The target is a protein-tyrosine-phosphatase from Burkholderiaceae, and the binder is an antibody Fv, with each chain numbered sequentially as shown.

Target sequence: MSGGVLMVCTANLCRSPVAQALLASRMPGVAVASAGVRAPAGRGADALAVQLMAKRGLDLSTHVTTPLAERHVRGAALILTMTHEQRDALLRKWPDAQPKVRRLGEAGGFDVVDPYRRNPFIFELAIAQIEQGLTDWRHAIGELRG

Starting binder, the first baseline: VH: QVQLQESGPGLVKPSETLSLTCTVSGGSKFSPYSYWGWIRQPPGKGLEWIGSIFGFRTPYYNPSLKSRVTISVDTSKNQFSLKMNSMTAADTAVYYCARFGVDINSKASGYPYYYESYWGQGTLVTVSS VL: QSALTQPPSVSGAPGQRVAISCTGSSASVGGNEGVHWYQQLPRTAPKLLIYGDNKRPSGVPDRFSGSQSGTSASLVITGLQPEDEADYFCQSWDFYLNAMVFGTGTKVTVL

Here is the predicted structure of the unmutated complex.
Amino acid sequence: MSGGVLMVCTANLCRSPVAQALLASRMPGVAVASAGVRAPAGRGADALAVQLMAKRGLDLSTHVTTPLAERHVRGAALILTMTHEQRDALLRKWPDAQPKVRRLGEAGGFDVVDPYRRNPFIFELAIAQIEQGLTDWRHAIGELRG
Amino acid sequence: QVQLQESGPGLVKPSETLSLTCTVSGGSKFSPYSYWGWIRQPPGKGLEWIGSIFGFRTPYYNPSLKSRVTISVDTSKNQFSLKMNSMTAADTAVYYCARFGVDINSKASGYPYYYESYWGQGTLVTVSS
Amino acid sequence: QSALTQPPSVSGAPGQRVAISCTGSSASVGGNEGVHWYQQLPRTAPKLLIYGDNKRPSGVPDRFSGSQSGTSASLVITGLQPEDEADYFCQSWDFYLNAMVFGTGTKVTVL
């Protein structure tokens, strides 16, 4: 992936794969990928994430967890993290990426809640927060359509 | 402040369907960041979750009740409802509606800064012939 | 069976300390939802007392505190007062059963 949006969370199990799927659905002309600041390699998305996206007609069953690496940071035009802590962790490793690393919830002043191993309504809250962030970023992301 | 009020019959015959409505008023009536539920309490006993719904999405139900429960939302009337089929004497209880959730209008981290749980006053439903 | 286990009753004199246990599983009390606690006065709806194991909503006195370790949680009331006489319920989410679960309830009696 080059020149698009990179969605970043911690493990690449829940929040960033969902953000990736939702953006790809909203704006098919925009390249989008996801990774995690401390992700395992080669695992599937969280089972509840897969279920909730399937209810929305989106297939996460092919998602592969990806540790965040330099090639992802260099290749992205915009990097959207789910939380402050993830943004800070990314910038400690790649301080030169600062101009393109932002929080998804920046305009609304929020971090996306961690839904892992919680009830599905917390995951629905996380999805609602992600959708709001995508709406807030729609014009900046739209400029990245190829 | 969100206020919740249950309404519906206080007496139901065995095998009939219970219908209850929760009217939501005050505050932010239906928030996309809250979930809404039904809980019951048999007299002198503990609380049992019946089911909940997030915003206007598909509800989730207690597995032991799922086959006979339906929860629905009517946002134009600020209401959500419970239908429970095939009532028996064991279903005699106080039925509560409730709102659960977090306020994300503040400057939030990834953790809830404020968790909320608001309950209606409850309505006694007696199942008796 | 979906209930979290609590003692049926505890008692204490005014000013004393009482503790209420809540025992579940690694999928409920040990999960990431956290344990919430409710106070229920006679013939009233439950009121949120503690959320997320150990956090107090605004307006709850600091003599109420919560903790969680492993598959057990605890609510502690220090400086027990007559108005604390009530039923207390823990509540969690069981991610294995995919259900909200409540504790069996504990009656606190102030002597």
């Amino acid at each position: 992936m080059s020149g698009g949006v990179l969605m970043v969370c911690t493990a690449n199990l829940c929040r960033s794969p969902v953000a990736q799927a939702l953006l790809a659905s909203r704006m098919p002309g925009v390249a989008v990928a996801s990774a995690g600041v401390r992700a395992p390699a080669g695992r599937g998305a969280d089972a509840l994430a897969v279920q909730l996206m399937a209810k929305r007609g989106l297939d996460l069953s092919t998602h592969v967890t990806t540790p965040l690496a330099e090639r992802h940071v260099r290749g992205a035009a915009l990097i959207l993290t789910m939380t402050h802590e993830q943004r800070d962790a990314l910038l400690r490793k790649w301080p030169d990426a600062q101009p393109k690393v932002r929080r998804l919830g920046e305009a609304g002043g929020f971090d996306v809640v961690d839904p892992y191993r919680r009830n599905p309504f917390i995951f629905e809250l996380a999805i609602a927060q992600i959708e709001q962030g995508l709406t807030d970023w729609r014009h900046a992301i739209g400029e990245l359509r190829g | 402040q969100v206020q919740l009020q249950e309404s519906g019959p206080g007496l139901v015959k065995p095998s009939e369907t219970l219908s209850l409505t929760c009217t939501v008023s005050g505050g932010s009536k239906f928030s996309p960041y809250s979930y809404w539920g039904w809980i019951r309490q048999p007299p002198g006993k503990g609380l049992e979750w019946i089911g909940s719904i997030f915003g206007f999405r598909t509800p989730y139900y207690n597995p032991s009740l799922k086959s006979r429960v339906t929860i629905s939302v009517d946002t134009s009337k600020n209401q959500f409802s419970l239908k429970m089929n095939s009532m028996t004497a064991a279903d005699t209880a106080v039925y509560y509606c409730a709102r659960f959730g977090v306020d994300i209008n503040s400057k939030a981290s990834g953790y809830p800064y404020y968790y909320e749980s608001y309950w209606g006053q409850g309505t006694l439903v007696t199942v008796s012939s | 069976q979906s209930a979290l286990t609590q003692p049926p009753s505890v008692s204490g004199a005014p000013g004393q300390r009482v503790a209420i246990s809540c025992t579940g599983s690694s999928a409920s009390v040990g999960g990431n939802e956290g344990v919430h606690w409710y106070q229920q006065l006679p013939r009233t709806a439950p009121k949120l007392l503690i959320y997320g194991d150990n956090k107090r909503p605004s307006g709850v006195p600091d003599r109420f505190s919560g903790s969680q370790s492993g598959t057990s949680a605890s609510l502690v009331i220090t400086g027990l007062q007559p108005e604390d006489e009530a039923d207390y319920f823990c509540q969690s989410w069981d991610f294995y059963l995919n259900a909200m679960v409540f504790g069996t309830g504990t009656k606190v009696t102030v002597l």

Every structure and every outcome below is a structure prediction model's view of the interface, not a laboratory measurement.

### Mutant 1: heavy Ala108→Tyr

This substitution exchanges a small CDR-H3 residue for a large aromatic one. In the baseline, heavy Ala108 has no lasting contact with the target. Per the model, heavy Ala108→Tyr probably does not alter affinity for the target, and the baseline is kept. Heavy Tyr108 also finds no stable partner, which is consistent with the flat result: added aromatic surface offers little if it does not meet the target.

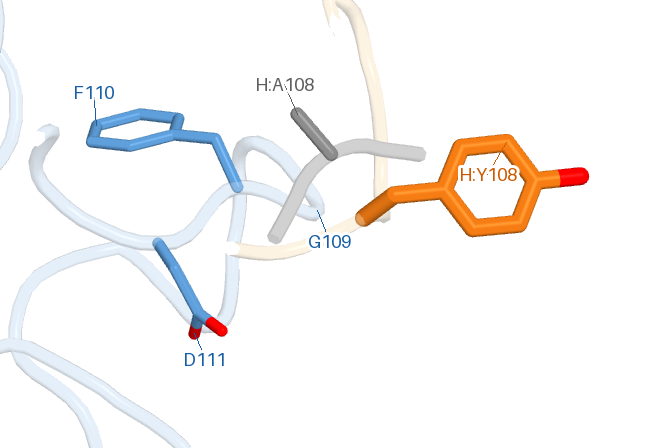
Close-up of heavy Ala108→Tyr near target Gly109, Phe110 and Asp111, with the old side chain in gray, the new one in orange and target residues in blue. Each close-up shows one of several predicted models, with close polar atoms joined by dashes; the text follows the consensus of the predictions, so the two can differ.

### Mutant 2: heavy Ile53→Phe, heavy Tyr60→Arg, light Asn32→Ser

Two substitutions fall in CDR-H2 and one in CDR-L1. Heavy Ile53 only grazes target Phe121, while heavy Tyr60 lies against target Pro120 and Phe121. The side chain of light Asn32 hydrogen-bonds to the backbone of target Tyr116; its own backbone hydrogen-bonds to target Arg118, which it also touches. What is modeled in this case is the triple mutant, and it appears to impair binding to the target, so the baseline stands. The model settles on no reliable arrangement, so the new contacts cannot be read. Heavy Arg60 puts a charge where an aromatic ring met nonpolar surface, a possible cost, but the three effects cannot be separated.

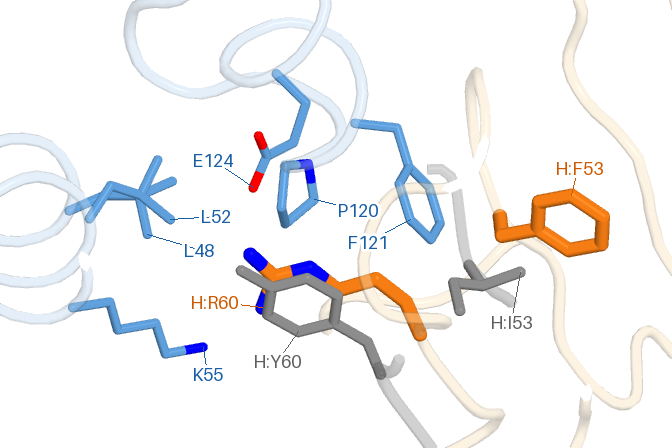
Close-up of heavy Tyr60→Arg and heavy Ile53→Phe, with target Leu52, Lys55, Pro120, Phe121 and Glu124 among the residues drawn.

### Mutant 3: heavy Phe54→Leu, light Glu33→Phe

Heavy Phe54, in CDR-H2, rests on target Phe121, Glu124 and Leu125. Light Glu33, in CDR-L1, forms a salt bridge with target Arg118 and hydrogen bonds to both the backbone and the side chain of target Asn119. For binding to the target, the pair is predicted to be detrimental, and the baseline is unchanged. No dependable pose emerges for the mutant. Light Phe33 has no charge with which to answer Arg118, which probably hurts, though the share owed to heavy Leu54 is unresolved here.

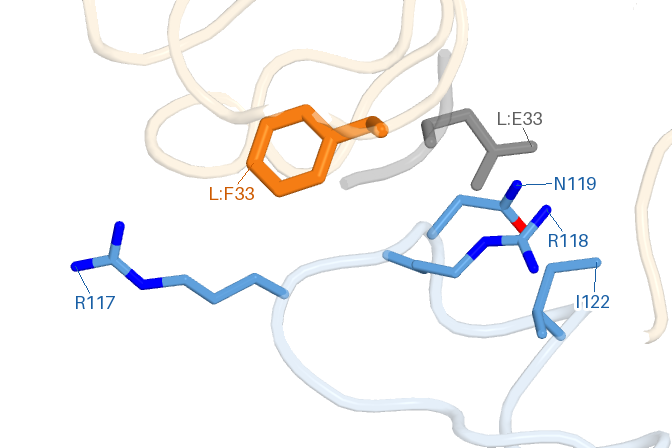
Close-up of light Glu33→Phe, with the mutant laid onto the earlier pose beside target Arg117, Arg118, Asn119 and Ile122.

### Mutant 4: light Asn32→Tyr

This mutant revisits light position 32 alone. Light Asn32 still has the contacts described above: hydrogen bonds involving target Tyr116 and Arg118, and packing against Arg118. Relative to the running best, light Asn32→Tyr is predicted to make the binder a better binder of the target, and it is carried forward into a new baseline. Light Tyr32 hydrogen-bonds to target Arg117 and lies against both Arg117 and Arg118. Nearby, light Glu33 gains packing on Arg118, and light Phe95 now reaches Arg118 and Asn119. The larger aromatic side chain likely covers the two arginines better than asparagine does.

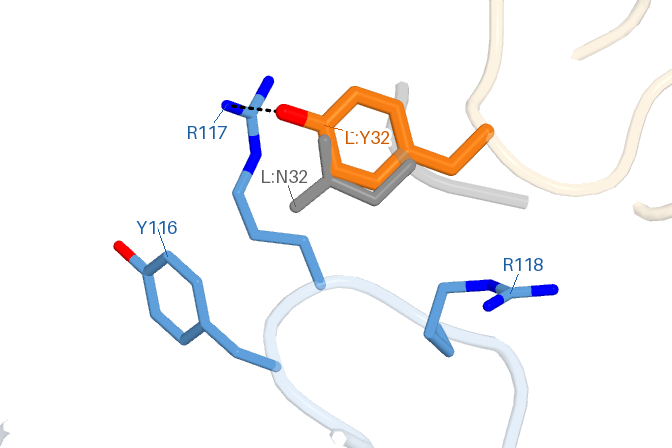
Close-up of light Asn32→Tyr beside target Tyr116, Arg117 and Arg118.

### Mutant 5: heavy Tyr33→Ile, heavy Arg57→Ser, light Glu33→Lys

In the new baseline, heavy Tyr33 of CDR-H1 packs against target Leu125, Ala128 and Gln129. Heavy Arg57 of CDR-H2 sits near the like charge of target Arg56 but also forms a salt bridge with target Glu131. Light Glu33 keeps its salt bridge with Arg118 and its hydrogen bonds to Asn119. In our computational screen, this triple mutant was predicted to weaken binding by a large margin, so none of it is kept. The model offers no trustworthy pose. Light Lys33 would bring a positive charge toward Arg118 in place of a negative one, a likely contributor, but the loss cannot be divided among the three.

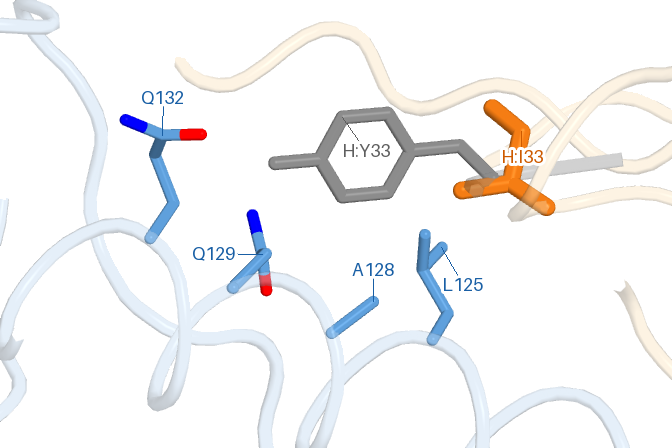
Close-up of heavy Tyr33→Ile beside target Leu125, Ala128, Gln129 and Gln132.

### Mutant 6: heavy Tyr35→Glu, light Tyr32→Arg

Heavy Tyr35, in CDR-H1, packs on target Phe121; light Tyr32 has its hydrogen bond to Arg117 and its packing on Arg117 and Arg118. Per the model, the double mutant probably does not alter affinity for the target, at least not appreciably, and the baseline remains. Heavy Glu35 still touches Phe121. Light Arg32 hydrogen-bonds to the backbone of target Tyr116 and stays against both arginines, despite the like charge of Arg118. The pose shifts: light Asn98 gains Pro120, while light Phe95 loses Arg118 and Asn119. These gains and losses may roughly cancel.

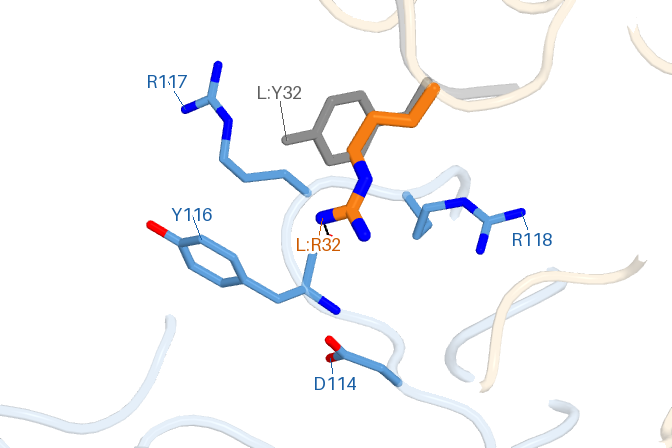
Close-up of light Tyr32→Arg beside target Asp114, Tyr116, Arg117 and Arg118.

### Mutant 7: heavy Tyr33→Trp, heavy Tyr35→Asp, heavy Pro59→Thr

Heavy Tyr33 covers target Leu125, Ala128 and Gln129, heavy Tyr35 meets Phe121, and heavy Pro59 of CDR-H2 merely brushes Lys55. What is modeled in this case is all three substitutions together, and they appear to impair binding to the target severely; the baseline is retained. No confident placement is available to show what replaces the old contacts. An acidic residue at heavy 35 was tolerated in mutant 6, so charge there is not an obvious culprit, and the cause stays open.

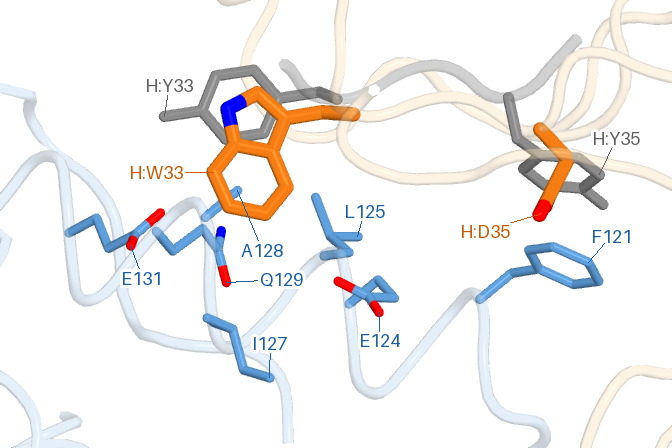
Close-up of heavy Tyr33→Trp and heavy Tyr35→Asp, with the mutant laid onto the earlier pose near target Phe121, Glu124, Leu125, Ala128 and Gln129.

### Mutant 8: heavy Phe54→Leu

Here the CDR-H2 substitution from mutant 3 is tried by itself. In the current baseline, heavy Phe54 packs on target Phe121, Glu124, Leu125 and Ala128. For binding to the target, heavy Phe54→Leu is predicted to be detrimental, and the baseline keeps phenylalanine. Heavy Leu54 holds Phe121 and Glu124 but no longer reaches Leu125 or Ala128. The pose also shifts, costing light Tyr32 its hydrogen bond to Arg117, light Trp93 its contact with Phe121 and light Phe95 its contact with Arg118. Leucine is smaller and lacks an aromatic ring, so it probably fills this nonpolar site less well.

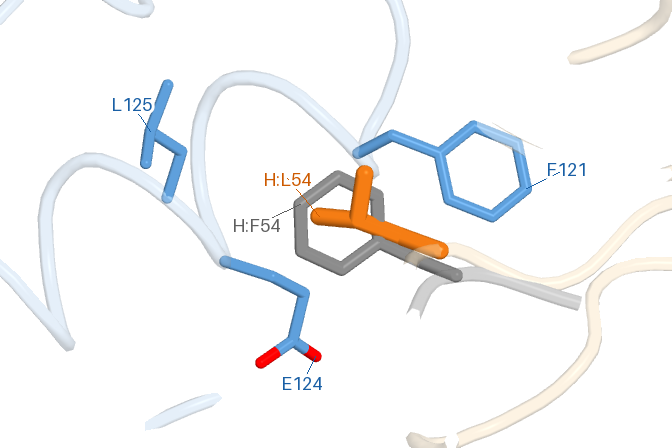
Close-up of heavy Phe54→Leu, with the old binder laid onto the new pose beside target Phe121, Glu124 and Leu125.

### Mutant 9: heavy Tyr35→Arg, light Tyr32→Phe, light Phe95→Trp

Heavy Tyr35 packs on target Phe121. Light Tyr32 hydrogen-bonds to Arg117 and packs on Arg117 and Arg118, while light Phe95, in CDR-L3, lies against Arg117, Arg118 and Asn119. Relative to the running best, this combination is predicted to make the binder a far poorer binder of the target, and it is dropped. The model gives no pose firm enough to interpret. Light Phe32 lacks the hydroxyl of tyrosine and so cannot keep the side-chain hydrogen bond to Arg117, but whether that matters most is unknown.

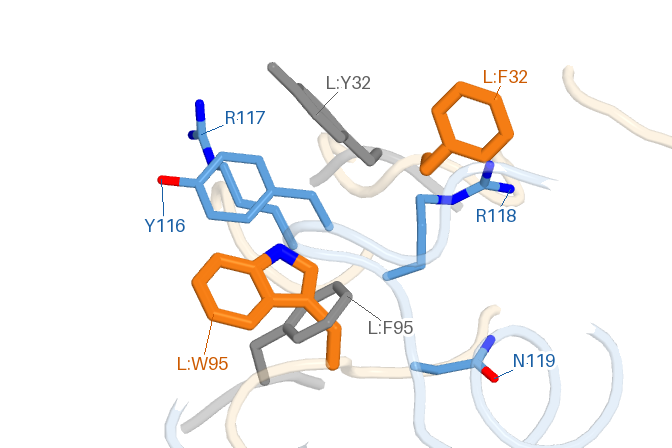
Close-up of light Tyr32→Phe and light Phe95→Trp, with the mutant laid onto the earlier pose beside target Tyr116, Arg117, Arg118 and Asn119.

### Mutant 10: heavy Pro32→Arg, heavy Tyr35→Trp

Both substitutions lie in CDR-H1. Heavy Pro32 just grazes target Ala128, and heavy Tyr35 packs on Phe121. In our computational screen, the pair was predicted to strengthen binding greatly, and both substitutions enter the baseline. Heavy Arg32 hydrogen-bonds to target Gln132. Heavy Trp35 packs on Phe121 and Glu124 and hydrogen-bonds to the backbone of Phe121. Light Met100 gains Phe121, while heavy Tyr60 loses it and light Glu33 gives up its hydrogen bond to the Asn119 side chain. New polar contacts and a larger aromatic surface plausibly both help, but neither substitution is tested alone.

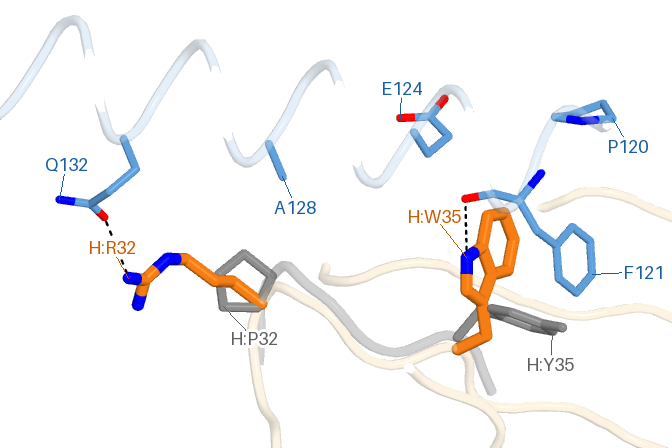
Close-up of heavy Tyr35→Trp and heavy Pro32→Arg beside target Pro120, Phe121, Glu124, Ala128 and Gln132.

### Mutant 11: light Trp93→Tyr

Light Trp93, in CDR-L3, packs against target Asn119, Pro120 and Phe121. Per the model, light Trp93→Tyr probably lowers affinity for the target sharply, and the baseline keeps tryptophan. No reliable pose is found, so contacts made by light Tyr93 cannot be described. Tyrosine has a smaller aromatic surface than tryptophan, which may leave this mostly nonpolar patch less well covered.

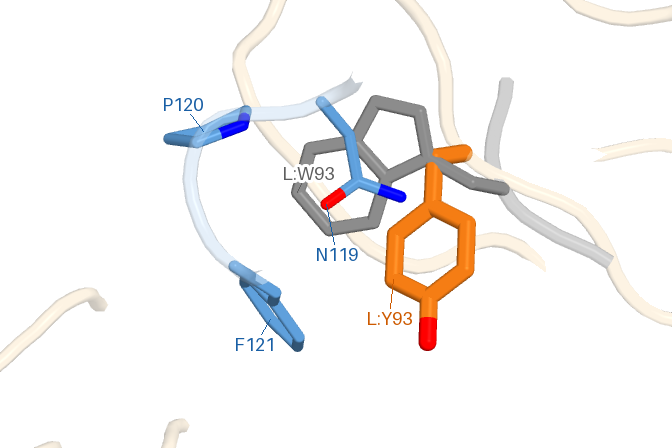
Close-up of light Trp93→Tyr beside target Asn119, Pro120 and Phe121.

### Mutant 12: heavy Gly110→Asn, heavy Tyr114→Val, heavy Tyr115→Phe

All three positions are in CDR-H3, and none has a lasting contact with the target. What is modeled in this case is the triple mutant, and it appears to enhance binding to the target; all three substitutions join the baseline. The new side chains make no steady contact either, but the pose shifts. Heavy Thr58 gains Glu124, heavy Tyr60 regains Phe121, and light Glu33 recovers its hydrogen bond to Asn119. In exchange, heavy Trp35 loses its hydrogen bond and its Glu124 contact, and light Met100 loses Phe121. The benefit may be indirect, but the contacts do not establish how it arises.

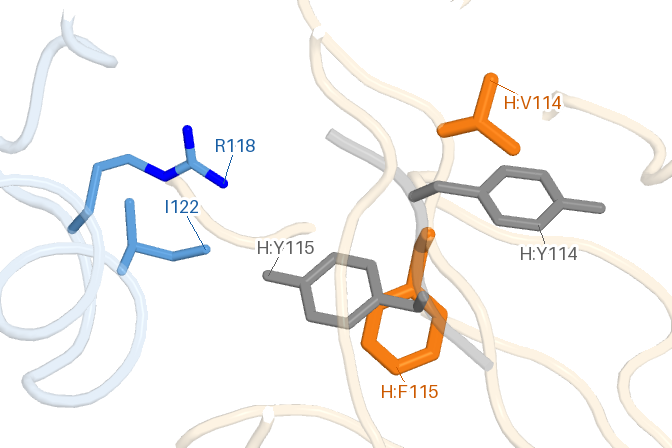
Close-up of heavy Tyr114→Val and heavy Tyr115→Phe near target Arg118 and Ile122.

### Mutant 13: light Met100→Ala

After that shift, light Met100 of CDR-L3 has no steady target contact. For binding to the target, light Met100→Ala is nonetheless predicted to be detrimental, and methionine stays in the baseline. Light Ala100 touches nothing lasting, while heavy Ile104 gains Gln129 and light Tyr32 gains Arg118. The listed contacts therefore do not explain the loss.

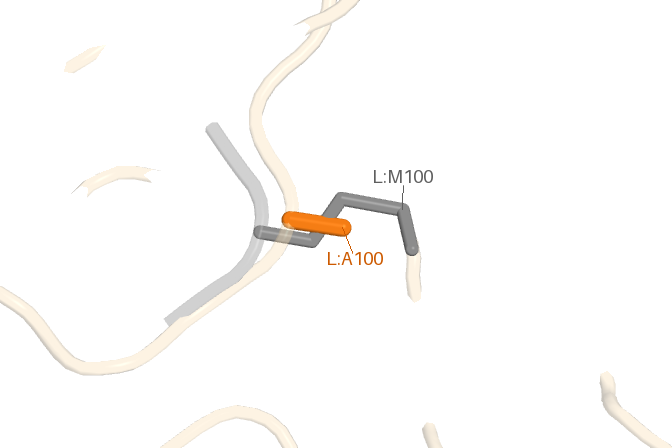
Close-up of light Met100→Ala, with no target residue near enough to be drawn.

### Mutant 14: light Trp93→Tyr

The substitution of mutant 11 is repeated on the updated baseline, where light Trp93 again covers target Asn119, Pro120 and Phe121. Relative to the running best, light Trp93→Tyr is predicted to make the binder a far poorer binder of the target, so the baseline does not change. Once more the pose is too uncertain to read. The revised CDR-H3 does not rescue the exchange, and the smaller ring remains a reasonable suspect.

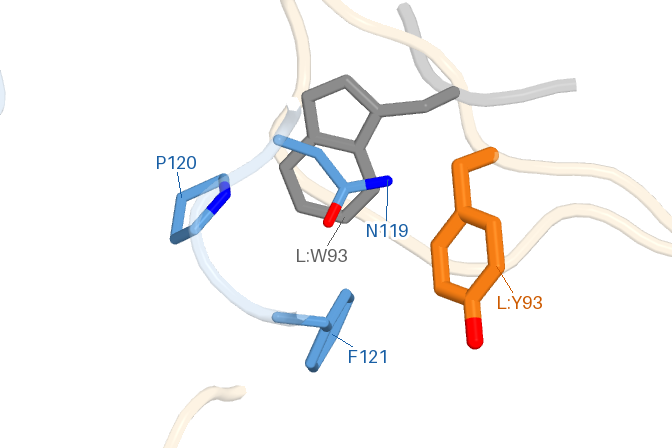
Close-up of light Trp93→Tyr on the updated baseline, beside target Asn119, Pro120 and Phe121.

### Mutant 15: heavy Tyr111→Val, heavy Tyr113→Thr, light Trp93→Tyr

Heavy Tyr111 has no steady target contact, heavy Tyr113 packs on target Val113 and Arg118, and light Trp93 holds its usual place on Asn119, Pro120 and Phe121. In our computational screen, this triple mutant was predicted to weaken binding strongly, and it is set aside. No dependable pose results. Light Trp93→Tyr alone already carries a large predicted loss, so the two CDR-H3 substitutions cannot be judged from this mutant.

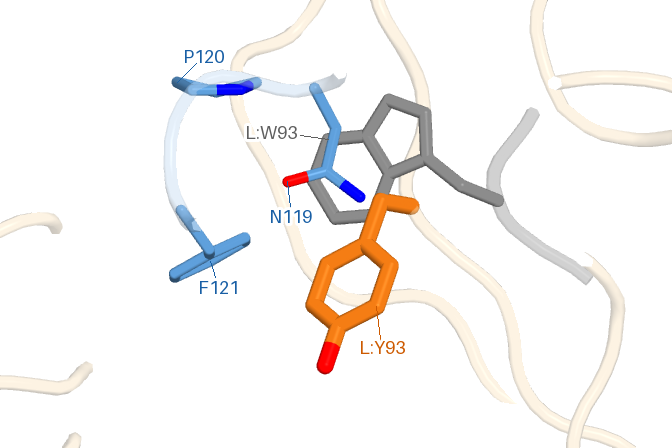
Close-up of light Trp93→Tyr within the triple mutant, beside target Asn119, Pro120 and Phe121.

### Final design and what the target favors

The best design is the baseline set by mutant 12. It carries heavy Pro32→Arg, Tyr35→Trp, Gly110→Asn, Tyr114→Val and Tyr115→Phe, with light Asn32→Tyr. It is predicted to bind far better than the starting binder, with moderate confidence in its interface.

Final binder: VH: QVQLQESGPGLVKPSETLSLTCTVSGGSKFSRYSWWGWIRQPPGKGLEWIGSIFGFRTPYYNPSLKSRVTISVDTSKNQFSLKMNSMTAADTAVYYCARFGVDINSKASNYPYVFESYWGQGTLVTVSS VL: QSALTQPPSVSGAPGQRVAISCTGSSASVGGYEGVHWYQQLPRTAPKLLIYGDNKRPSGVPDRFSGSQSGTSASLVITGLQPEDEADYFCQSWDFYLNAMVFGTGTKVTVL

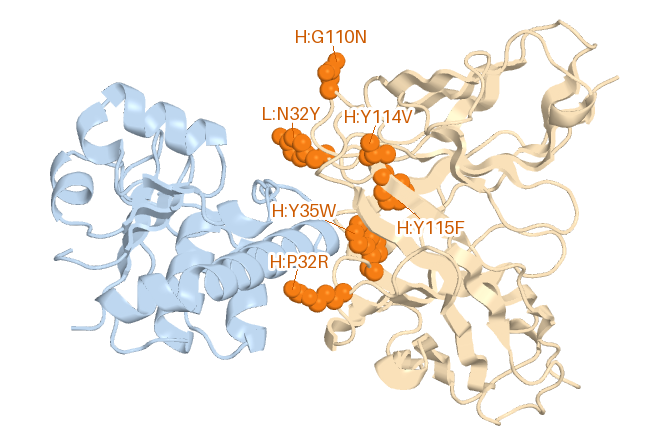
The whole final complex, with the target in pale blue, the binder in pale orange and the side chains that differ from the start as orange spheres.

The predictions favor broad aromatic cover over the target's nonpolar surface at Pro120, Phe121, Leu125 and Ala128. Light Trp93 is the clearest case, since tyrosine fails there even alone. Heavy Phe54 is next: leucine alone is plainly worse. Heavy Tyr33 also covers this surface, and mutants replacing it fare far worse, though always with other changes. Heavy 35 accepts tryptophan in the best design and glutamate in a neutral pair, so its needs are less strict.

Around target Arg117 and Arg118, the predictions favor light Tyr32, a gain shown in isolation, together with acidic light Glu33. Phenylalanine or lysine at light 33 appears only in losing combinations, so avoiding them is sensible but not proven. Light Phe95 is likewise best kept, with the same reservation.

At the helical edge, heavy Arg57 can pair with target Glu131 and heavy Arg32 can reach Gln132; neither contribution is isolated. Finally, residues without direct contacts still deserve care: CDR-H3 changes away from the target accompany a predicted gain, and trimming light Met100 a predicted loss.